# Fitting an antibody to a charged patch on a RelE/ParE toxin

How do you grip a surface where charges and greasy side chains sit side by side? This site on a Caulobacterales RelE/ParE family toxin, from a type II toxin-antitoxin system, posed that problem. An acidic stretch of helix ran into a loop bearing phenylalanine, proline, histidine and arginine. A binder had to cover the nonpolar parts while offering the polar groups partners to replace the water they lost.

Target sequence: MKVRISAPAAAELAAAVAYLWAENPTAARAVGAAIERAIESLTDFPHRGRSGQFPGTRELPVRNAPYVVIYAVRDEDVLVLRIRHTSRDPSP

Starting antibody Fv: VH: EVQLVESGGGLVQPGGSLRLSCAASGFTYDNSALHWVRQAPGKGLEWVAYIRPSAGLTSYADSVKGRFTISADTSKNTAYLQMNSLRAEDTAVYYCARRKGKDDVGLGYWGQGTLVTVSS VL: DIQMTQSPSSLSASVGDRVTITCRASQSIYNYLAWYQQKPGKAPKLLIYSASYLASGVPSRFSGSRSGTDFTLTISSLQPEDFATYYCQQSAGEPWTFGQGTKVEIK

The two are predicted to dock like this:
């Protein structure tokens, strides 16, 4: 099944990698790869994530990285909506 | 033409091991996943294992987890199922299968199957 | 695990009959459902993918449909080569699961 990545989610992936790159390029590569593997697994198992906070969404925790993939399963594809850090503090 | 050919089946005693192979031909290396599906004599189909080599992803049915290991050699277009600690209930024809189209929800290519018999 | 309850387990039918086989998923699987035909001693053959799309080379007398978590395979006019066992399979959840099969027999 096709997996599509929204523009916000693509930007969040890039931001996550960029955030780590300046201090630890090895960690940045590992986190980027872990998120990409999690997203790719939805091609095979779209129901792998748990039910999300909002109706029609699901959440897949990324193994070995502090990120969650937020996505929707649709009749013809899977849409990745957001990629969020699991312990991010709320701030203005 | 895409073809899948299983090999490595045979008779083995309980507690023994076998390694099955699934050789693919008629396509170049791609990112597609490969699945093993088995069928005990006179029974239905049971999904066993999957590998997506490009992403290093694997998954297993609970009935084989810890005993079976799926792997792939992408340079040879071949997947393997290493089966350890075999039990009588593992007796089945083992098929390898994959999707025909990238976006399809179904296994369009199947091998002929290889028989594994686990018996004293 | 997502359970696929297939019905009936077997049926007897004559050439020319309309045959329907159903699968019910234990939870929503959207269109992540396939139908297979299997003849004795042979590998399964894909008939329907993504709930309703006819696989290449499959006769148009085969069709698939979905209503919620209920899925139907229909053979509009049964032919002699259609006597076989039919399986549904969900690919939404891990592990992938099959229905127990429906054996379509002569008479």
């Amino acid at each position: 099944m096709k997996v599509r990545i929204s523009a916000p989610a693509a930007a969040e992936l890039a931001a996550a990698v960029a955030y780590l790159w300046a201090e630890n390029p090895t960690a940045a590569r590992a986190v980027g790869a872990a998120i990409e593997r999690a997203i790719e697994s939805l091609t095979d198992f779209p129901h792998r994530g748990r039910s999300g906070q909002f109706p029609g969404t699901r959440e897949l925790p990324v193994r070995n990285a502090p990120y969650v993939v937020i996505y929707a399963v649709r009749d013809e594809d899977v849409l990745v909506l957001r990629i969020r850090h699991t312990s991010r503090d709320p701030s203005p | 033409e895409v073809q899948l050919v299983e090999s490595g089946g045979g008779l083995v005693q309980p507690g023994g091991s076998l390694r099955l192979s699934c050789a693919a031909s008629g396509f170049t290396y791609d990112n597609s996943a490969l699945h093993w599906v088995r069928q005990a004599p006179g029974k239905g189909l049971e999904w066993v294992a999957y590998i997506r080599p490009s992403a290093g992803l694997t998954s297993y049915a609970d009935s084989v987890k810890g005993r079976f290991t799926i792997s792939a050699d992408t340079s040879k277009n071949t997947a393997y199922l290493q089966m350890n600690s075999l039990r009588a209930e593992d007796t089945a024809v083992y098929y390898c299968a994959r999707r025909k189209g990238k976006d399809d929800v179904g296994l369009g290519y199947w091998g002929q199957g290889t028989l594994v018999t686990v018996s004293s | 695990d997502i359970q696929m309850t297939q019905s009936p387990s077997s049926l007897s039918a004559s050439v020319g009959d309309r045959v329907t086989i159903t699968c019910r998923a234990s939870q929503s699987i959207y269109n992540y459902l396939a139908w297979y035909q299997q003849k004795p001693g042979k590998a399964p053959k894909l008939l329907i993918y993504s709930a309703s799309y006819l696989a290449s080379g499959v006769p148009s007398r085969f069709s698939g449909s979905r209503s919620g978590t209920d899925f139907t395979l229909t053979i509009s006019s049964l032919q002699p080569e259609d006597f076989a066992t039919y399986y549904c399979q969900q690919s939404a959840g891990e592990p992938w699961t099959f229905g127990q099969g429906t054996k379509v027999e002569i008479k």

Every structure and binding outcome here was predicted by a model, and none was measured in an experiment. Numbering is sequential along each chain, without a standard antibody scheme, and binder residues are labelled heavy or light.

In the starting model, heavy Tyr50 and Arg52 engaged target Asp44, side chains from both antibody chains surrounded target Phe45, and the light chain reached across to target His47 and Asp75. A script chose the mutations and applied each set to the best design so far, called the reference.

## 1. Light S28L + Y30Q

Versus the starting reference, light S28L + Y30Q was predicted to bind far better. In CDR-L1, Tyr30 had rested against target His47 and Val73. Glutamine kept the Val73 contact, reached target Arg74 and Asp75, and hydrogen-bonded to His47. A flexible amide plausibly suited this polar edge better than a ring. Light residue 28 only grazed His47 as either serine or leucine, although its contribution was not isolated. Both mutations were carried forward.

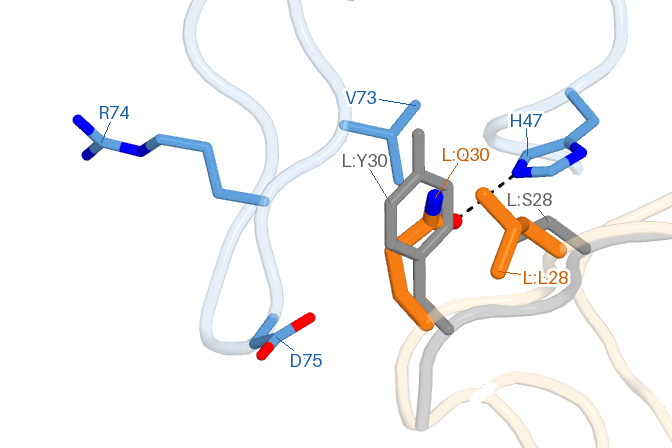
Light Y30Q and S28L beside target His47, Val73, Arg74 and Asp75, with old side chains in gray, new ones in orange and target residues in blue. Each close-up shows one of several predicted models, with close polar atoms joined by dashes; the text follows the consensus of the predictions, so the two can differ.

## 2. Heavy Y50N + light A92K

With heavy Y50N + light A92K on the binder, predicted affinity fell far below the reference. Heavy Tyr50 in CDR-H2 had hydrogen-bonded to target Asp44 while leaning on Phe45, and light Ala92 in CDR-L3 had paired backbone to backbone with target His47. Asparagine lacks tyrosine's reach and ring, but the model could not place this variant reliably, so its contacts were unknown. The reference stayed.

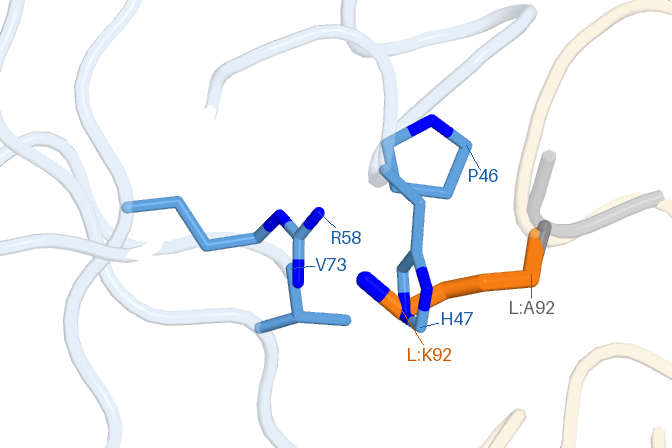
Light A92K, laid onto the reference pose, near target Pro46, His47, Arg58 and Val73.

## 3. Light N31S + Y32D

Given light N31S + Y32D, the model expected greatly diminished binding. In CDR-L1, Asn31 had hydrogen-bonded to the backbone of target Asp75, and Tyr32 had covered target Met1, Pro46 and Val73. Both replacements merely brushed the target. A small carboxylate was probably a poor cover for that nonpolar patch, though the lost hydrogen bond may also have mattered. Neither mutation was kept.

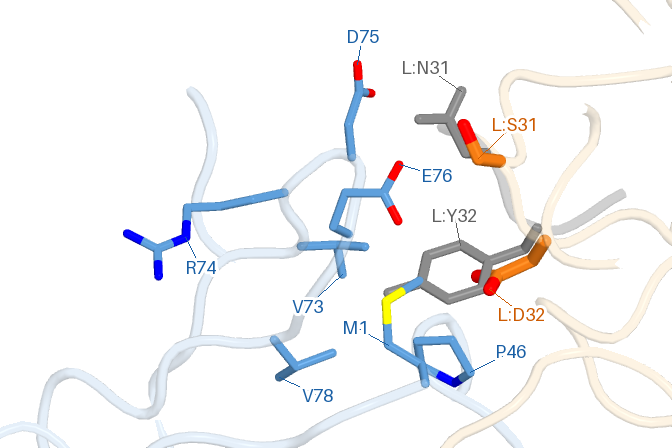
Light Y32D and N31S with target residues including Met1, Pro46, Val73 and Asp75.

## 4. Heavy R52Q + light G93N

Against the reference, the prediction for heavy R52Q + light G93N came back far worse. Glutamine in CDR-H2 gave up arginine's salt bridge to target Asp44 and most of its contact with target Glu40, which heavy Ala55 also left. Light Asn93 gained a hydrogen bond to the backbone of target His47, and heavy Arg99 picked up a salt bridge to Asp44. These gains apparently could not replace a positive charge beside the acidic helix. The pair was dropped.

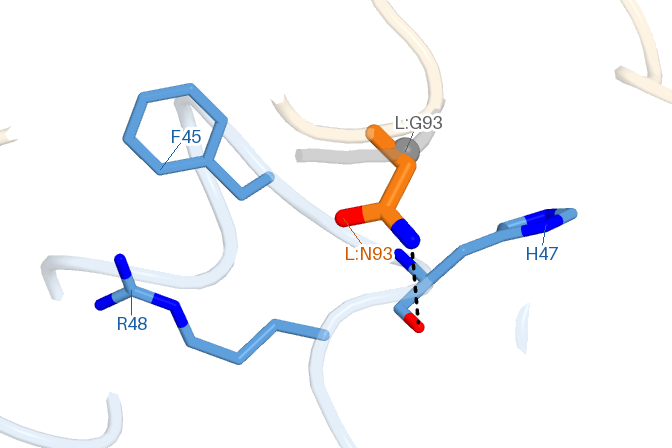
Light G93N beside target Phe45, His47 and Arg48.

## 5. Light Y32W + E94Y

For light Y32W + E94Y, the computed binding outlook was strongly negative. Light Tyr32 had covered the patch around target Pro46, while Glu94 in CDR-L3 had touched target Phe45 and formed a salt bridge with Arg48. The mutations added bulk and removed that negative charge, but no dependable pose emerged to show what mattered. The reference was unchanged.

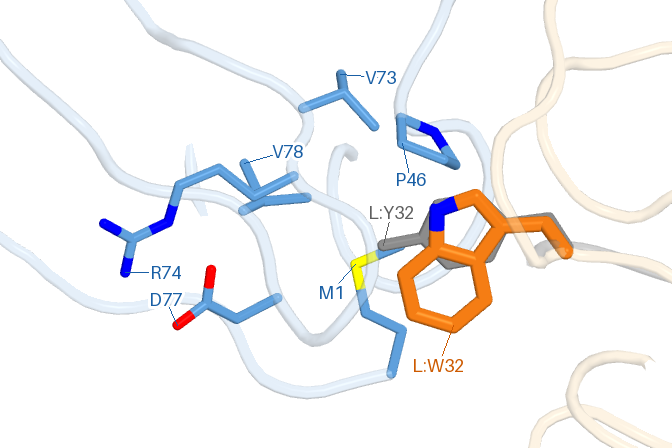
Light Y32W, overlaid on the reference pose, near target residues including Met1, Pro46 and Val73.

## 6. Heavy R99Q + light Q27Y

Evaluated next, heavy R99Q + light Q27Y was predicted to bind much more weakly than the reference. Arg99 in CDR-H3 had hydrogen-bonded to the backbone of target Thr43, whereas glutamine only skimmed target Asp44. Light Tyr27 gained packing against target His47 and a hydrogen bond to Arg58, but light Asn31 lost its bond to target Asp75. New contacts at the rim seemingly did not repay those losses, and neither mutation was retained.

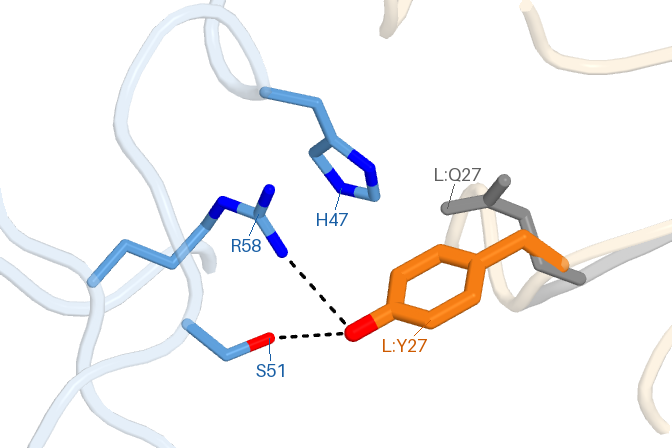
Light Q27Y with target His47, Ser51 and Arg58.

## 7. Heavy Y50H + light W96K

Versus the reference, heavy Y50H + light W96K was predicted to bind far worse. Both original aromatics had lain against target Phe45 and hydrogen-bonded to Asp44, with Trp96 in CDR-L3 reaching its backbone. Burying a lysine beside a phenyl ring could be costly, but the variant's placement was too uncertain to confirm this. The pair was set aside.

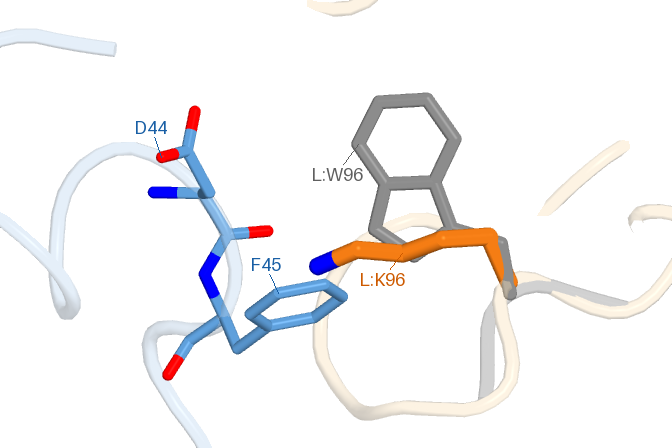
Light W96K, placed on the reference pose, beside target Asp44 and Phe45.

## 8. Light S91N + A92S

With light S91N + A92S in CDR-L3, predicted affinity decreased relative to the reference. Light residue 91 remained only loosely in touch with target Asp44 and Pro46. Light Ser92 preserved the backbone pairing with target His47 and added a hydrogen bond to it. Elsewhere, light Asn31 exchanged its hydrogen bond to target Asp75 for simple packing. The contacts did not clearly explain the decline. The reference stood.

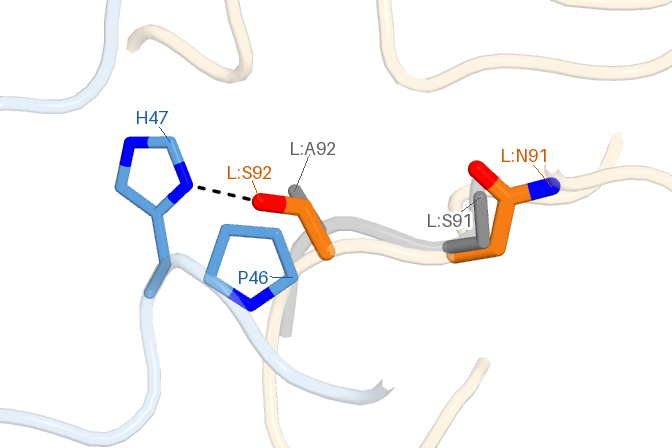
Light A92S and S91N next to target Pro46 and His47.

## 9. Light L28S + A92W

Given light L28S + A92W, the model expected much poorer binding. Light Leu28, reverted here to serine, had scarcely met target His47, while light Ala92 had sat directly against it. Tryptophan may have disturbed that close approach, but the model settled on no trustworthy pose. Both mutations were discarded.

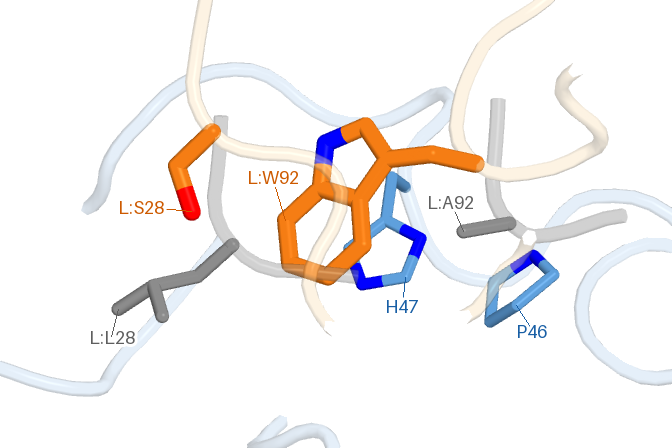
Light A92W and L28S with target Pro46 and His47.

## 10. Heavy A55S + R99E

Against the reference, heavy A55S + R99E came out far worse in the prediction. Heavy Ala55 had touched target Glu40, and heavy Arg99 had bonded to the backbone of target Thr43. The new contacts could not be assigned. Repulsion between the introduced glutamate and target Asp44 was a reasonable, unconfirmed explanation. The reference remained.

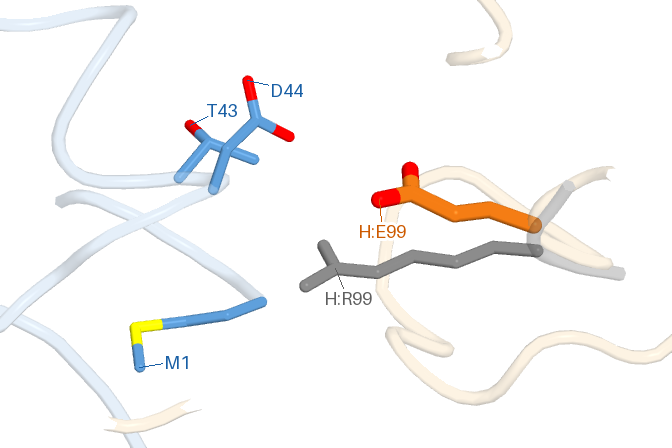
Heavy R99E, laid onto the reference pose, near target Met1, Thr43 and Asp44.

## 11. Heavy A55T + light A92W

The modelled binding outlook for heavy A55T + light A92W was sharply negative. Both mutations enlarged alanines already in contact with the target, heavy Ala55 with Glu40 and light Ala92 with His47. Crowding was possible at either spot, though no reliable structure was available to locate it. Neither went forward.

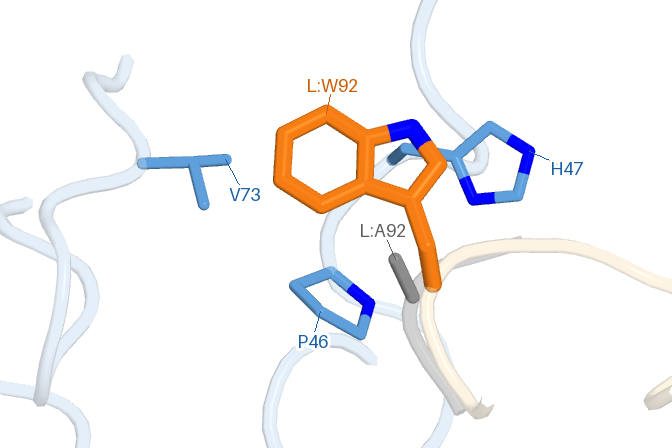
Light A92W beside target Pro46, His47 and Val73.

## 12. Light Q30D + A92W

On evaluation, light Q30D + A92W was predicted to bind far more weakly than the reference. Light Gln30 had bonded to target His47 and lain along Val73, Arg74 and Asp75. Aspartate held no stable contact, perhaps because it was shorter and repelled by Asp75.

Light Trp92 still packed against and hydrogen-bonded to target His47, so the large ring could be accommodated. However, heavy Trp47 left target Phe45, and heavy Arg99 and light Asn31 lost their bonds to the target backbone. With heavy Leu57 newly touching target Arg37 and Glu40, this suggested a shifted interface. The pair was not kept.

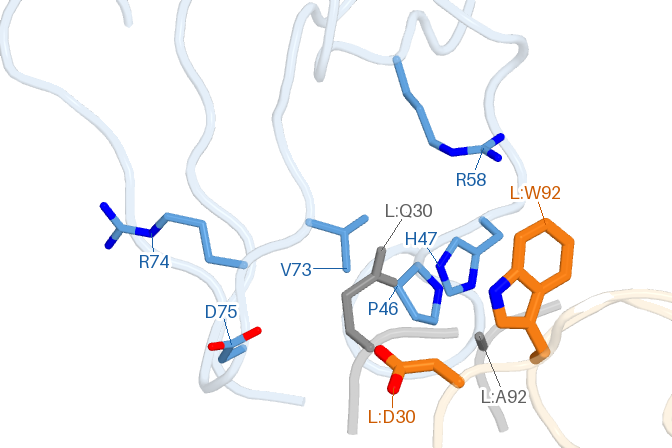
Light A92W and Q30D with target residues including His47, Val73, Arg74 and Asp75.

## 13. Heavy Y50P + light E94Q

Versus the reference, heavy Y50P + light E94Q was expected to bind far worse. Proline removed the hydroxyl and ring that had met target Asp44 and Phe45, and it can also distort a backbone. Glutamine removed the charge that had paired with target Arg48. Either could have hurt, and the model offered no firm pose to distinguish them. The reference held.

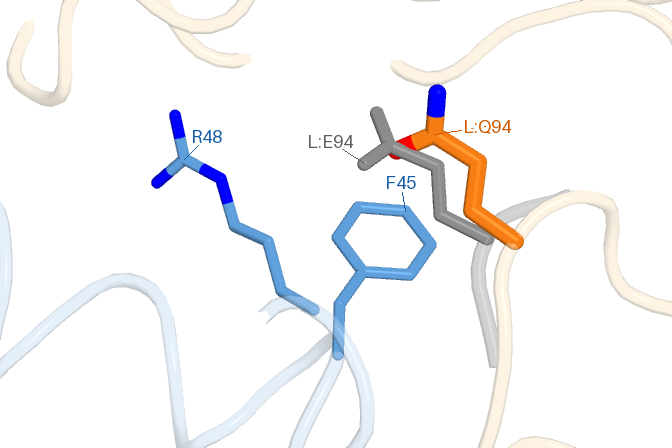
Light E94Q near target Phe45 and Arg48.

## 14. Heavy S59L + R99N

With heavy S59L + R99N, computed affinity dropped below the reference. Leucine in CDR-H2 touched target Phe45 as serine had, but heavy Asn99 lost arginine's bond to target Thr43 and found no lasting partner. Heavy Trp47 also left Phe45, light Glu94 lost its salt bridge to target Arg48, and light Trp96 lost its bond to target Asp44. A new hydrogen bond from heavy Ser54 to target Glu40 apparently fell short of compensating. Both mutations were left behind.

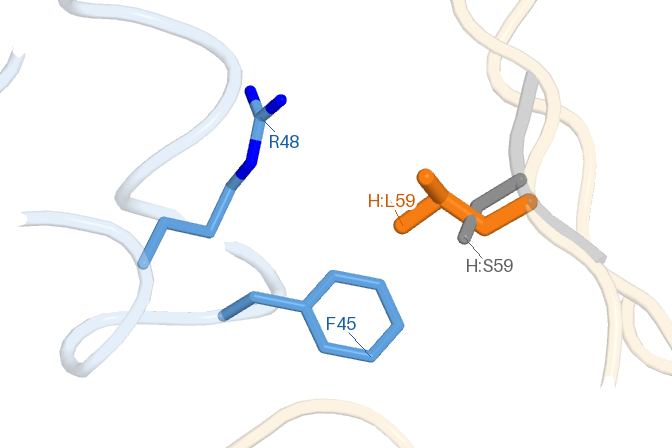
Heavy S59L beside target Phe45 and Arg48.

## 15. Heavy L57D + light W96V

Given heavy L57D + light W96V, the model expected improved binding. Leu57 in CDR-H2 had rested on target Ser41, whereas aspartate formed a salt bridge with target Arg48. Light Val96 kept contact with target Phe45 while giving up tryptophan's hydrogen bond to the Asp44 backbone.

Further salt bridges appeared, from heavy Arg52 to target Glu40 and from heavy Arg99 to target Asp44. Heavy Ala55 moved from target Glu40 to Arg37, and heavy Trp47 and Ser59 left Phe45. Better charge pairing plausibly outweighed the lost packing, though neither mutation could be credited alone. This variant became the reference.

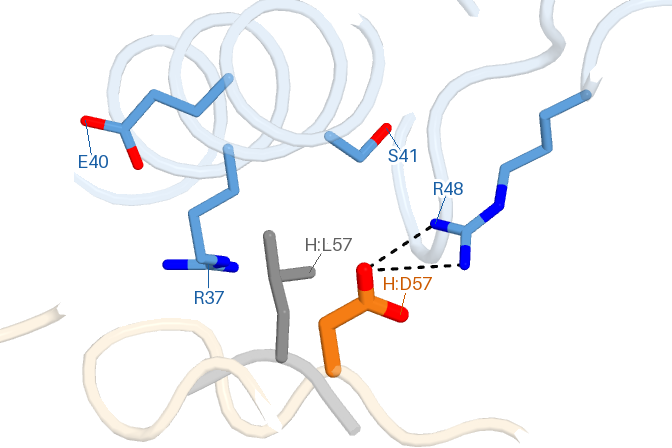
Heavy L57D with target Arg37, Glu40, Ser41 and Arg48.

## 16. Heavy D103S + light A92K

Against the new reference, the prediction for heavy D103S + light A92K was far worse. Ser103 in CDR-H3 kept aspartate's contacts with target Met1 and Lys2, and light Lys92 kept alanine's with target His47. Light Gln30 lost its hydrogen bond to His47, while the backbone of heavy Ala55 gained one to target Arg63. Removing a negative charge near Lys2 may have contributed, but the contacts did not explain so large a drop. Neither mutation was adopted.

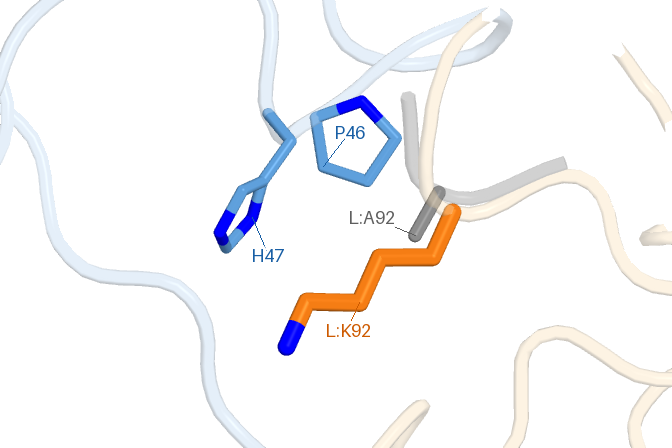
Light A92K next to target Pro46 and His47.

## The final design

The best design came from trial 15 and carried heavy L57D with light S28L + Y30Q + W96V. It was predicted to bind far better than the start, with a confidently modelled interface.

Final sequence: VH: EVQLVESGGGLVQPGGSLRLSCAASGFTYDNSALHWVRQAPGKGLEWVAYIRPSAGDTSYADSVKGRFTISADTSKNTAYLQMNSLRAEDTAVYYCARRKGKDDVGLGYWGQGTLVTVSS VL: DIQMTQSPSSLSASVGDRVTITCRASQLIQNYLAWYQQKPGKAPKLLIYSASYLASGVPSRFSGSRSGTDFTLTISSLQPEDFATYYCQQSAGEPVTFGQGTKVEIK

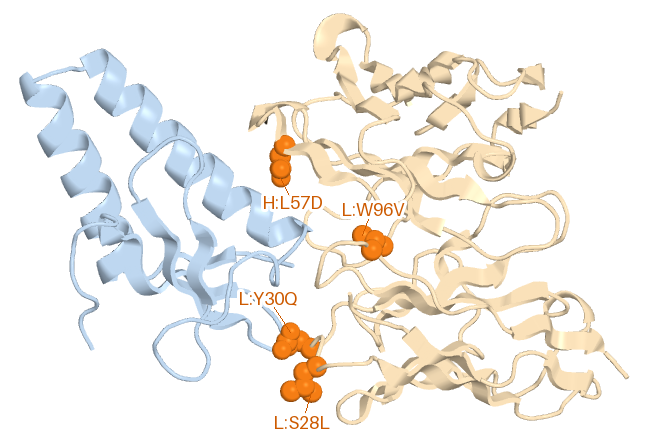
The whole final complex, with the target in pale blue, the binder in pale orange and side chains that differ from the start as orange spheres.

## What this target wants

Every trial changed two residues, so preferences at single positions remain inferences.

On the heavy chain, the predictions favored matched charges: Arg52 and Arg99 facing the acidic helix around target Glu40 and Asp44, and Asp57 joining light Glu94 at target Arg48. They also favored keeping heavy Tyr50, whose ring and hydroxyl served target Phe45 and Asp44 together. Heavy Asp103 and Val105 held the target's N-terminus.

On the light chain, they favored neutral amides, Gln30 and Asn31, for hydrogen bonds to target His47 and the Asp75 backbone, with framework Arg66 pairing with that aspartate's charge. Light Tyr32 covered target Met1 and Pro46, and a small light Ala92 lay backbone to backbone with His47. At light position 96, nonpolar valine sufficed against target Phe45, at least alongside heavy Asp57.

The predictions disfavored every variant that replaced heavy Tyr50, Arg52 or Arg99, or light Tyr32, Ala92 or Glu94, as well as those placing aspartate at light position 30 or 32. They also argued against trading established contacts for an extra hydrogen bond, since several variants gained one and still had weaker predicted binding.